Changing a nanobody against the small subunit of 3-isopropylmalate dehydratase

The target was the small subunit of 3-isopropylmalate dehydratase from Heliobacterium modesticaldum: MEFTGRVWKFGKDIDTDAIIPARYLNTTSPEELAKHCMEDADPSFPQKVRKGDIIVADKNFGCGSSREHAPIAIKAAGVPCVIAKSFARIFFRNAINIGLPIFECPEAVDGIREGDVVQVNADRGVIFNMTTGQTYTAKALPASMQSIIQAGGLMQYVKTRVAEGK

The starting binder was a nanobody of 126 residues: QVQLVETGGGLVQPGGSLRLSCTASGFTVNDYLMNWVRQAPGKGLEWLSGILKGSDITYYADSVKGRFTISRDNAKNTLYLQMNSLQPDDTAVYFCAKLDFSKIPPNSRGYQFDYWGQGTQVTVSS

In silico complex, binder last:
Amino acid sequence: MEFTGRVWKFGKDIDTDAIIPARYLNTTSPEELAKHCMEDADPSFPQKVRKGDIIVADKNFGCGSSREHAPIAIKAAGVPCVIAKSFARIFFRNAINIGLPIFECPEAVDGIREGDVVQVNADRGVIFNMTTGQTYTAKALPASMQSIIQAGGLMQYVKTRVAEGK
Amino acid sequence: QVQLVETGGGLVQPGGSLRLSCTASGFTVNDYLMNWVRQAPGKGLEWLSGILKGSDITYYADSVKGRFTISRDNAKNTLYLQMNSLQPDDTAVYFCAKLDFSKIPPNSRGYQFDYWGQGTQVTVSS
């Protein structure tokens, strides 16, 4: 899996309210959630985000209350992956479960600026900044988590196993 | 064999326009991220623009956004760079370059394009 996109850059401690405000959590529609993605962190994001754009953030992305709506909103907004210095543990798990690729790479976060054009090879964990010519390598995900992401999320992964007669 | 040939460079006055062409052989331009880069005298390589494989999605460096336009003609297997509002600091050798991301070494420095053209000189001067 390869992604190319322009970077939206955020700071540390971007919490689940910043990603998807609580006032929108009474819907499960990905399309409705996407309309308000990152609204409280940057009001221009839901207006200007384009399919393929990549979120880059500092430490502790997705902190705060547990909300699977947060990675759903990100994926539905057309963001193919998130790069951060670290992720809150529950956000990390929820992103994997919905099939949103995530990458921990502090060096990439330090070297990527807002508006840079970045490529990501998810299979190799390689991040290339086209704007600067710099390449980074993210932490490897365990093989089981990679399989869930490649299936498009946990529910899709489980459906494959049920079809095989479990 | 893979070959990229740039044409269309030349001498132009400030404010002028040029259109560069890059004809590819040995591969299909639509299958790869295709790029324009330049090297000004005494400077390193500068990435200018890219066009995403299999689509019309384009990207630009801030230094050329709004003045340069990348395009691709798949029938001619040719990449273009339309350059408007040229200024003296646009003087450089311009290259088209093919990127196969599967071949980029991890933790590498600098641009790791597989193939480059020979380049075409653009000189912006009164």

The site comprised several target strands and their adjoining loops. With each chain numbered sequentially, rather than by an antibody convention, binder residues Leu33 in CDR1, Trp47 in the framework, and Leu52 and Tyr59 in CDR2 covered a patch around target Thr4, Val117, Gln119 and Met130. Binder Lys53 formed a salt bridge with target Glu2. CDR3 lay across target Phe128 and made hydrogen bonds to target Arg124 and the stretch from Met130 to Thr137. All structures and outcomes described here were computed predictions, untested by experiment.

The first variant carried Asn107Thr in CDR3, and predicted binding was essentially unchanged. The asparagine had formed hydrogen bonds with the backbone and side chain of target Thr137, whereas threonine only grazed target Thr135 and Thr137. The backbone of binder Pro106 gained a hydrogen bond to Thr137, which may have offset the loss. The starting design was retained.

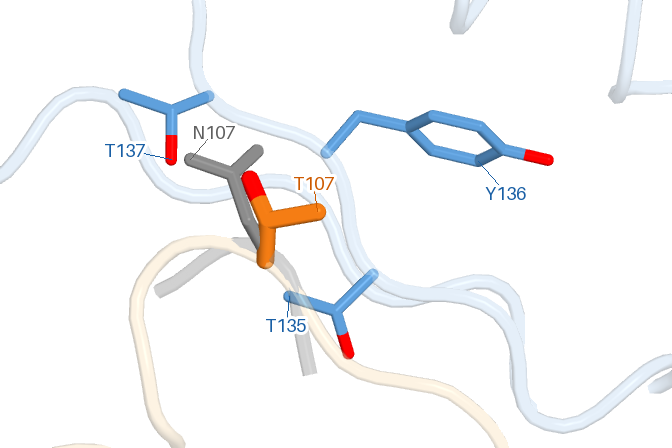
Asn107Thr is shown beside target Thr135, Tyr136 and Thr137, with the old side chain in gray, the new one in orange and target residues in blue. Only one of the repeated predictions is pictured each time, with dashes for its possible hydrogen bonds; the description keeps to bonds found in a majority of the models.

Leu33Phe, in CDR1, was predicted to improve binding slightly. Leucine had rested against target Gln119 and Met130, and phenylalanine kept these contacts while also reaching target Thr4. The broader ring probably covered more of the nonpolar surface offered by the methionine and by the carbon atoms of its polar neighbors. Elsewhere, the backbone of binder Ser108 gained a hydrogen bond to target Thr135. This variant became the best design so far.

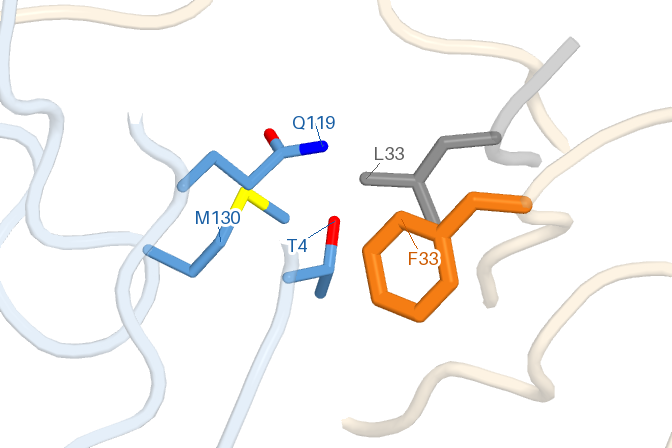
Leu33Phe is shown with target Thr4, Gln119 and Met130.

With Tyr111Ile in CDR3, predicted binding was far weaker than for the best design so far. The tyrosine had lain against target Phe128, Met130 and Gly133 and made hydrogen bonds to the backbone of Met130 and Gly133. With isoleucine, the binder could not be placed reliably on the target. Isoleucine has neither a flat ring nor a hydroxyl group, so it presumably could not supply the same combination of packing and hydrogen bonding. Tyr111 was kept.

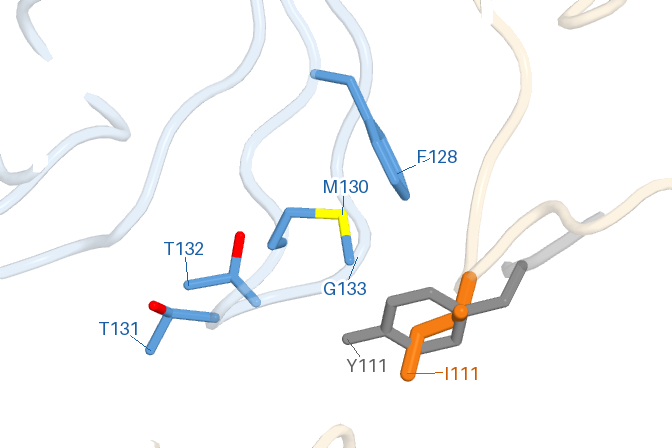
Tyr111Ile is shown with target Phe128 and the stretch from Met130 to Gly133.

The CDR2 change Tyr59Thr was predicted to be harmless, though it brought no advantage. Tyrosine had contacted target Gly5, Arg6 and Val117; threonine kept the Val117 contact and formed a hydrogen bond with target Thr131. Binder Leu52 took over from Trp47 against target Val117 and Met130, and binder Asp56 gained a salt bridge with target Arg50. This rearrangement may have compensated for the missing ring. The change was not carried forward.

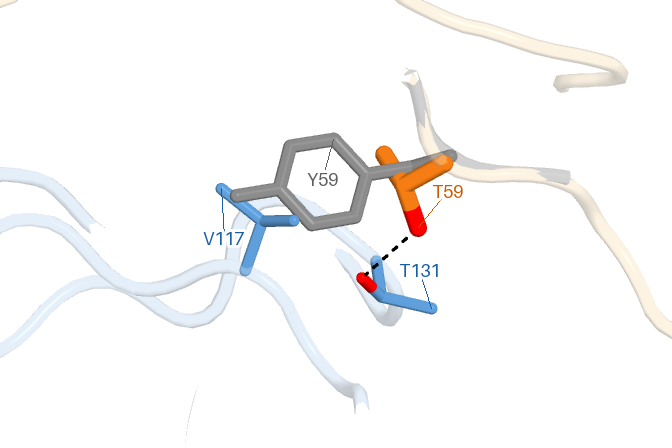
Tyr59Thr is shown near target Val117 and Thr131, with the old binder superimposed on the new pose.

Gly110Phe, in CDR3, was expected to reduce affinity. Glycine had made a backbone-to-backbone hydrogen bond with target Gly133, but phenylalanine only brushed that residue. The backbone of binder Ser102 also lost its hydrogen bond to target Arg124. Glycine permits close approaches and backbone angles that are difficult for other residues, so a bulky replacement probably disturbed the fit of the loop. Gly110 stayed.

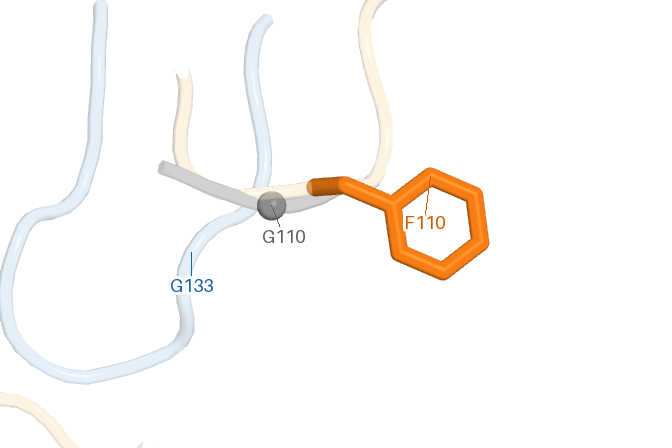
Gly110Phe is shown next to target Gly133.

The next variant, Leu99Ser in CDR3, left the expected affinity about the same. Both side chains made only marginal contact with target Gln119 and Met130, which suggested that leucine had contributed little for serine to lose. Nearby contacts were exchanged, with binder Phe101 gaining target Met130 but losing Glu2 and Val120. The change was set aside.

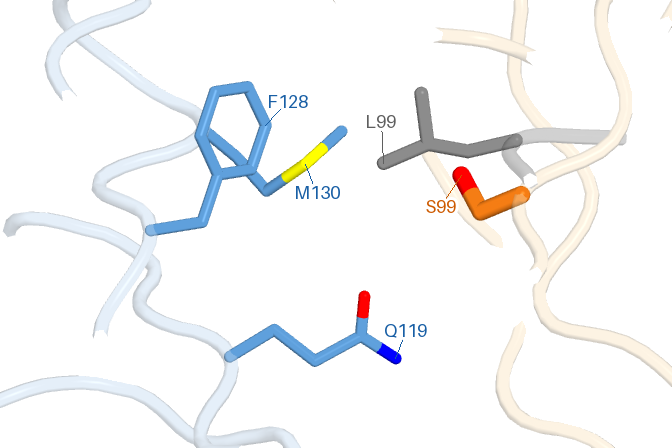
Leu99Ser is shown with target Gln119, Phe128 and Met130.

Leu99Val, at the same position, had no appreciable effect on predicted binding. Where leucine had skimmed the target, the shorter valine made no persistent contact. Binder Phe101 again gained target Met130, this time losing Glu2, Val120 and Asn121. Shortening a side chain that hardly reached the surface apparently cost little, and the best design so far stood.

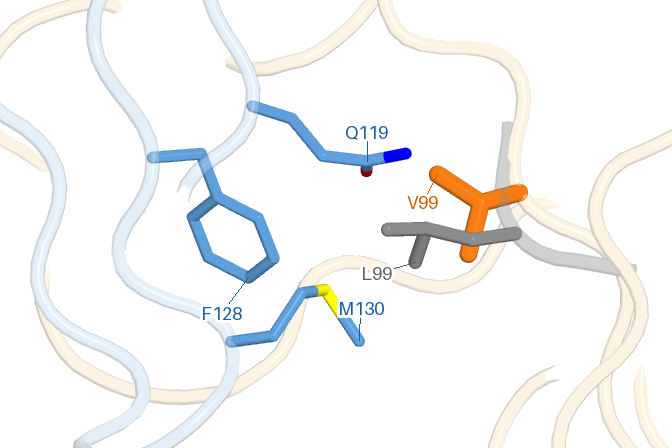
Leu99Val is shown with target Gln119, Phe128 and Met130.

Tyr59Trp was predicted to be neither helpful nor harmful. Tryptophan lay against target Thr4, Gly5 and Val117, much as tyrosine had against Gly5, Arg6 and Val117, so one aromatic side chain seemed able to stand in for the other. Gains elsewhere, including a salt bridge from binder Lys53 to target Glu2, came with losses, including the hydrogen bond from binder Tyr111 to target Gly133. Tyrosine was retained.

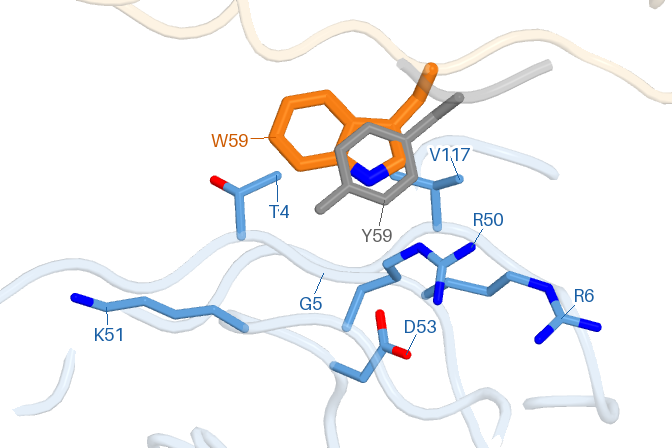
Tyr59Trp is shown among target residues including Thr4, Gly5, Arg6 and Val117.

After the change Asn107Gly, predicted binding remained about level. In the best design so far, the asparagine had only fleeting contact with target Thr135, Tyr136 and Thr137, and glycine was similarly peripheral. Together with the threonine variant, this suggested that the interface depended little on the side chain at binder position 107. The change was not adopted.

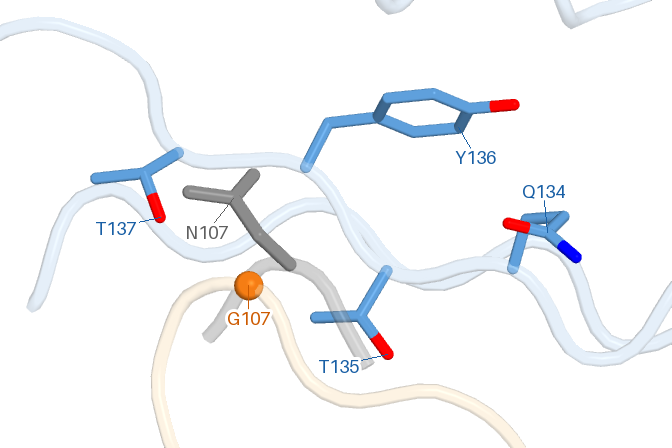
Asn107Gly is shown beside the target stretch from Gln134 to Thr137.

Tyr59Gln was predicted to impair binding severely. Tyrosine had covered target Gly5, Arg6 and Val117, whereas the glutamine variant had no trustworthy bound arrangement from which to read contacts. Loss of the ring alone could not explain this, because threonine had been tolerated. Tyrosine, tryptophan and threonine could each present nonpolar surface to target Val117, and the flexible, polar glutamine may have done so poorly, although this remained a conjecture. The variant was discarded.

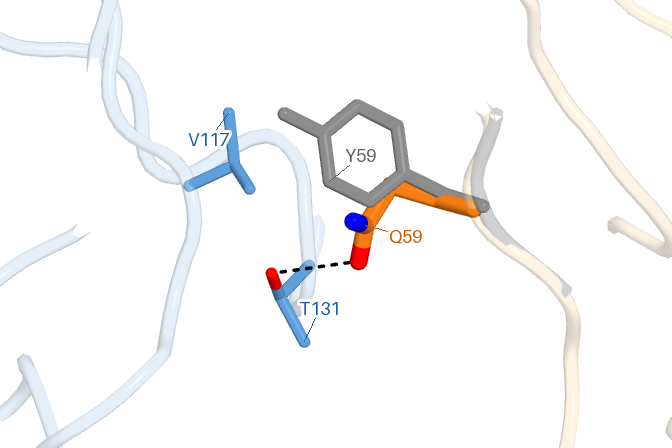
Tyr59Gln is shown near target Val117 and Thr131, with the old binder superimposed on the new pose.

Phe101Ile, in CDR3, was expected to enhance affinity. Isoleucine preserved the contacts with target Glu2, Gln119, Val120 and Asn121 and the backbone hydrogen bond to target Arg124, but gave up the ring's contacts with target Val126 and Phe128. Binder Asp100 also came close to the like charge of target Glu2. These contacts did not explain the gain, though a compact, branched side chain may have fitted more comfortably. The variant, carrying both Phe33 and Ile101, became the best design so far.

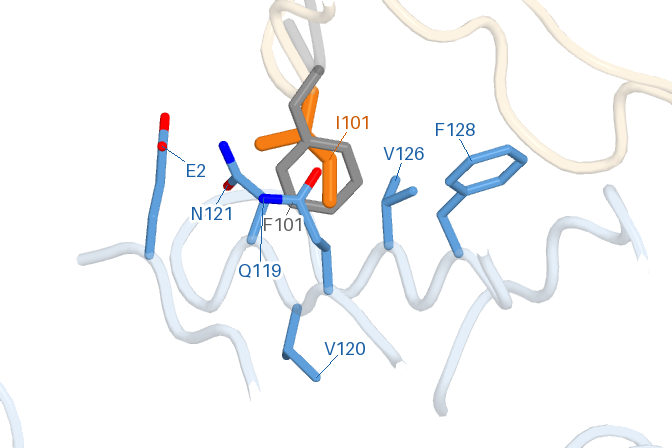
Phe101Ile is shown with target Glu2, Gln119, Val120, Asn121, Val126 and Phe128.

Further along CDR3, Ile104Val was predicted to be neutral. Valine lost the packing that isoleucine had made against target Phe128 and Thr135, but its backbone still formed the hydrogen bond to target Arg124. A new salt bridge between binder Asp62 and target Arg6, and closer contact of binder Leu99 with target Gln119 and Met130, may have made up the difference. Ile104 was kept.

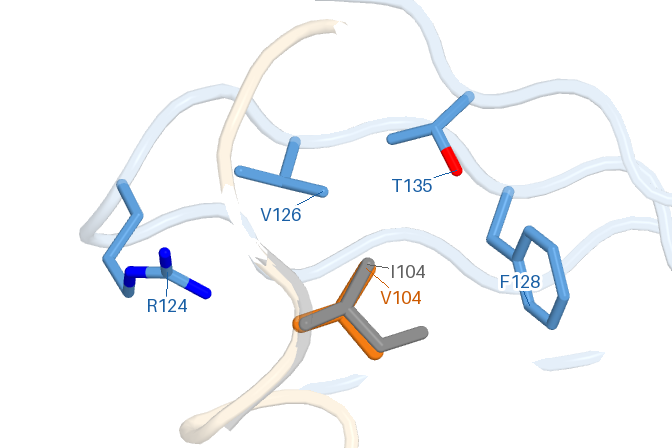
Ile104Val is shown with target Arg124, Val126, Phe128 and Thr135.

With Leu99Phe, predicted binding was slightly stronger. Leucine had scarcely reached target Gln119, Phe128 and Met130, whereas phenylalanine settled against them. Aromatic rings pair well with methionine and with other rings, and extra reach would explain why this change helped when the smaller serine and valine had made no difference. Binder Tyr111 also gained contact with target Thr132, while binder Ile104 lost contact with target Phe128. The change was carried forward.

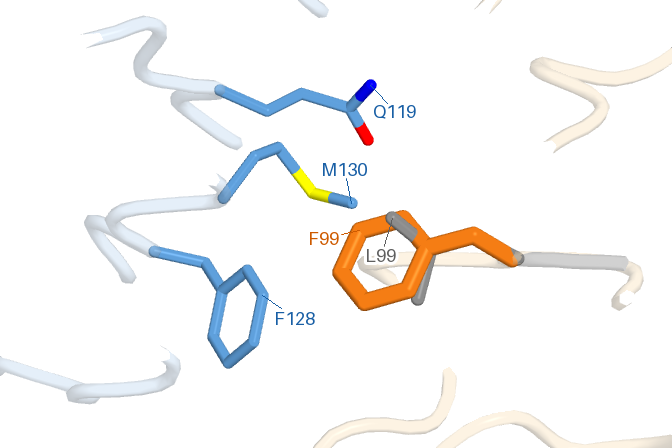
Leu99Phe is shown with target Gln119, Phe128 and Met130.

Ser108Gly, in CDR3, was predicted to be harmful. The serine side chain had made a hydrogen bond to target Thr135, whereas glycine bonded to that residue backbone to backbone. Despite some gains elsewhere, binder Phe33 lost contact with target Thr4, binder Phe113 with target Met130, and binder Lys53 with its salt bridge partner, target Glu2. Removing the hydroxyl group and making the loop more flexible may have unsettled the wider interface. Ser108 was retained.

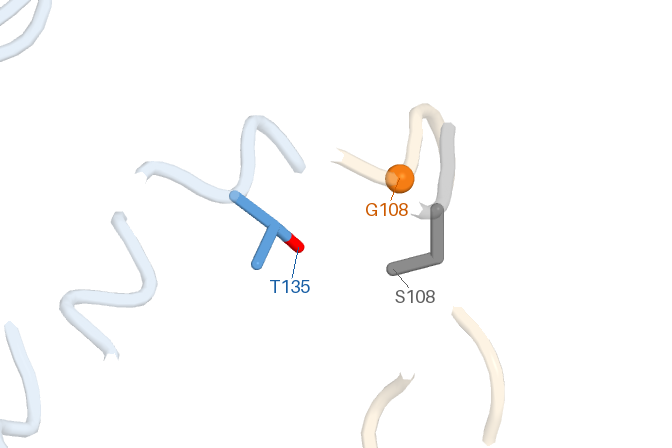
Ser108Gly is shown next to target Thr135.

The best design overall combined Leu33Phe, Leu99Phe and Phe101Ile. Its predicted binding was far stronger than that of the starting nanobody, and its interface was modelled with confidence.

Its sequence was: QVQLVETGGGLVQPGGSLRLSCTASGFTVNDYFMNWVRQAPGKGLEWLSGILKGSDITYYADSVKGRFTISRDNAKNTLYLQMNSLQPDDTAVYFCAKFDISKIPPNSRGYQFDYWGQGTQVTVSS

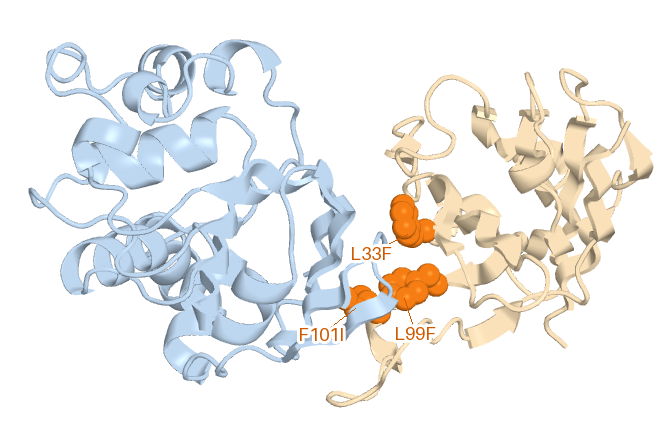
The whole final complex is shown with the target in pale blue, the binder in pale orange and the side chains that differ from the start as orange spheres.

Taken together, the predictions favored a binder that covered the target surface around Thr4, Gln119, Phe128 and Met130 with aromatic rings at positions 33 and 99, and that placed isoleucine rather than phenylalanine at position 101, beside target Val120 and Asn121. They also favored preserving the hydrogen bonds along CDR3, with serine at 108 facing target Thr135, glycine at 110 against target Gly133, and tyrosine at 111 both packing against the target and bonding to its backbone around Met130. Binder position 59 accepted tyrosine, tryptophan or threonine against target Val117, while positions 104 and 107 tolerated the smaller residues tried. The changes to avoid, by these predictions, were glycine at 108, a bulky ring at 110 and, above all, glutamine at 59 or isoleucine at 111.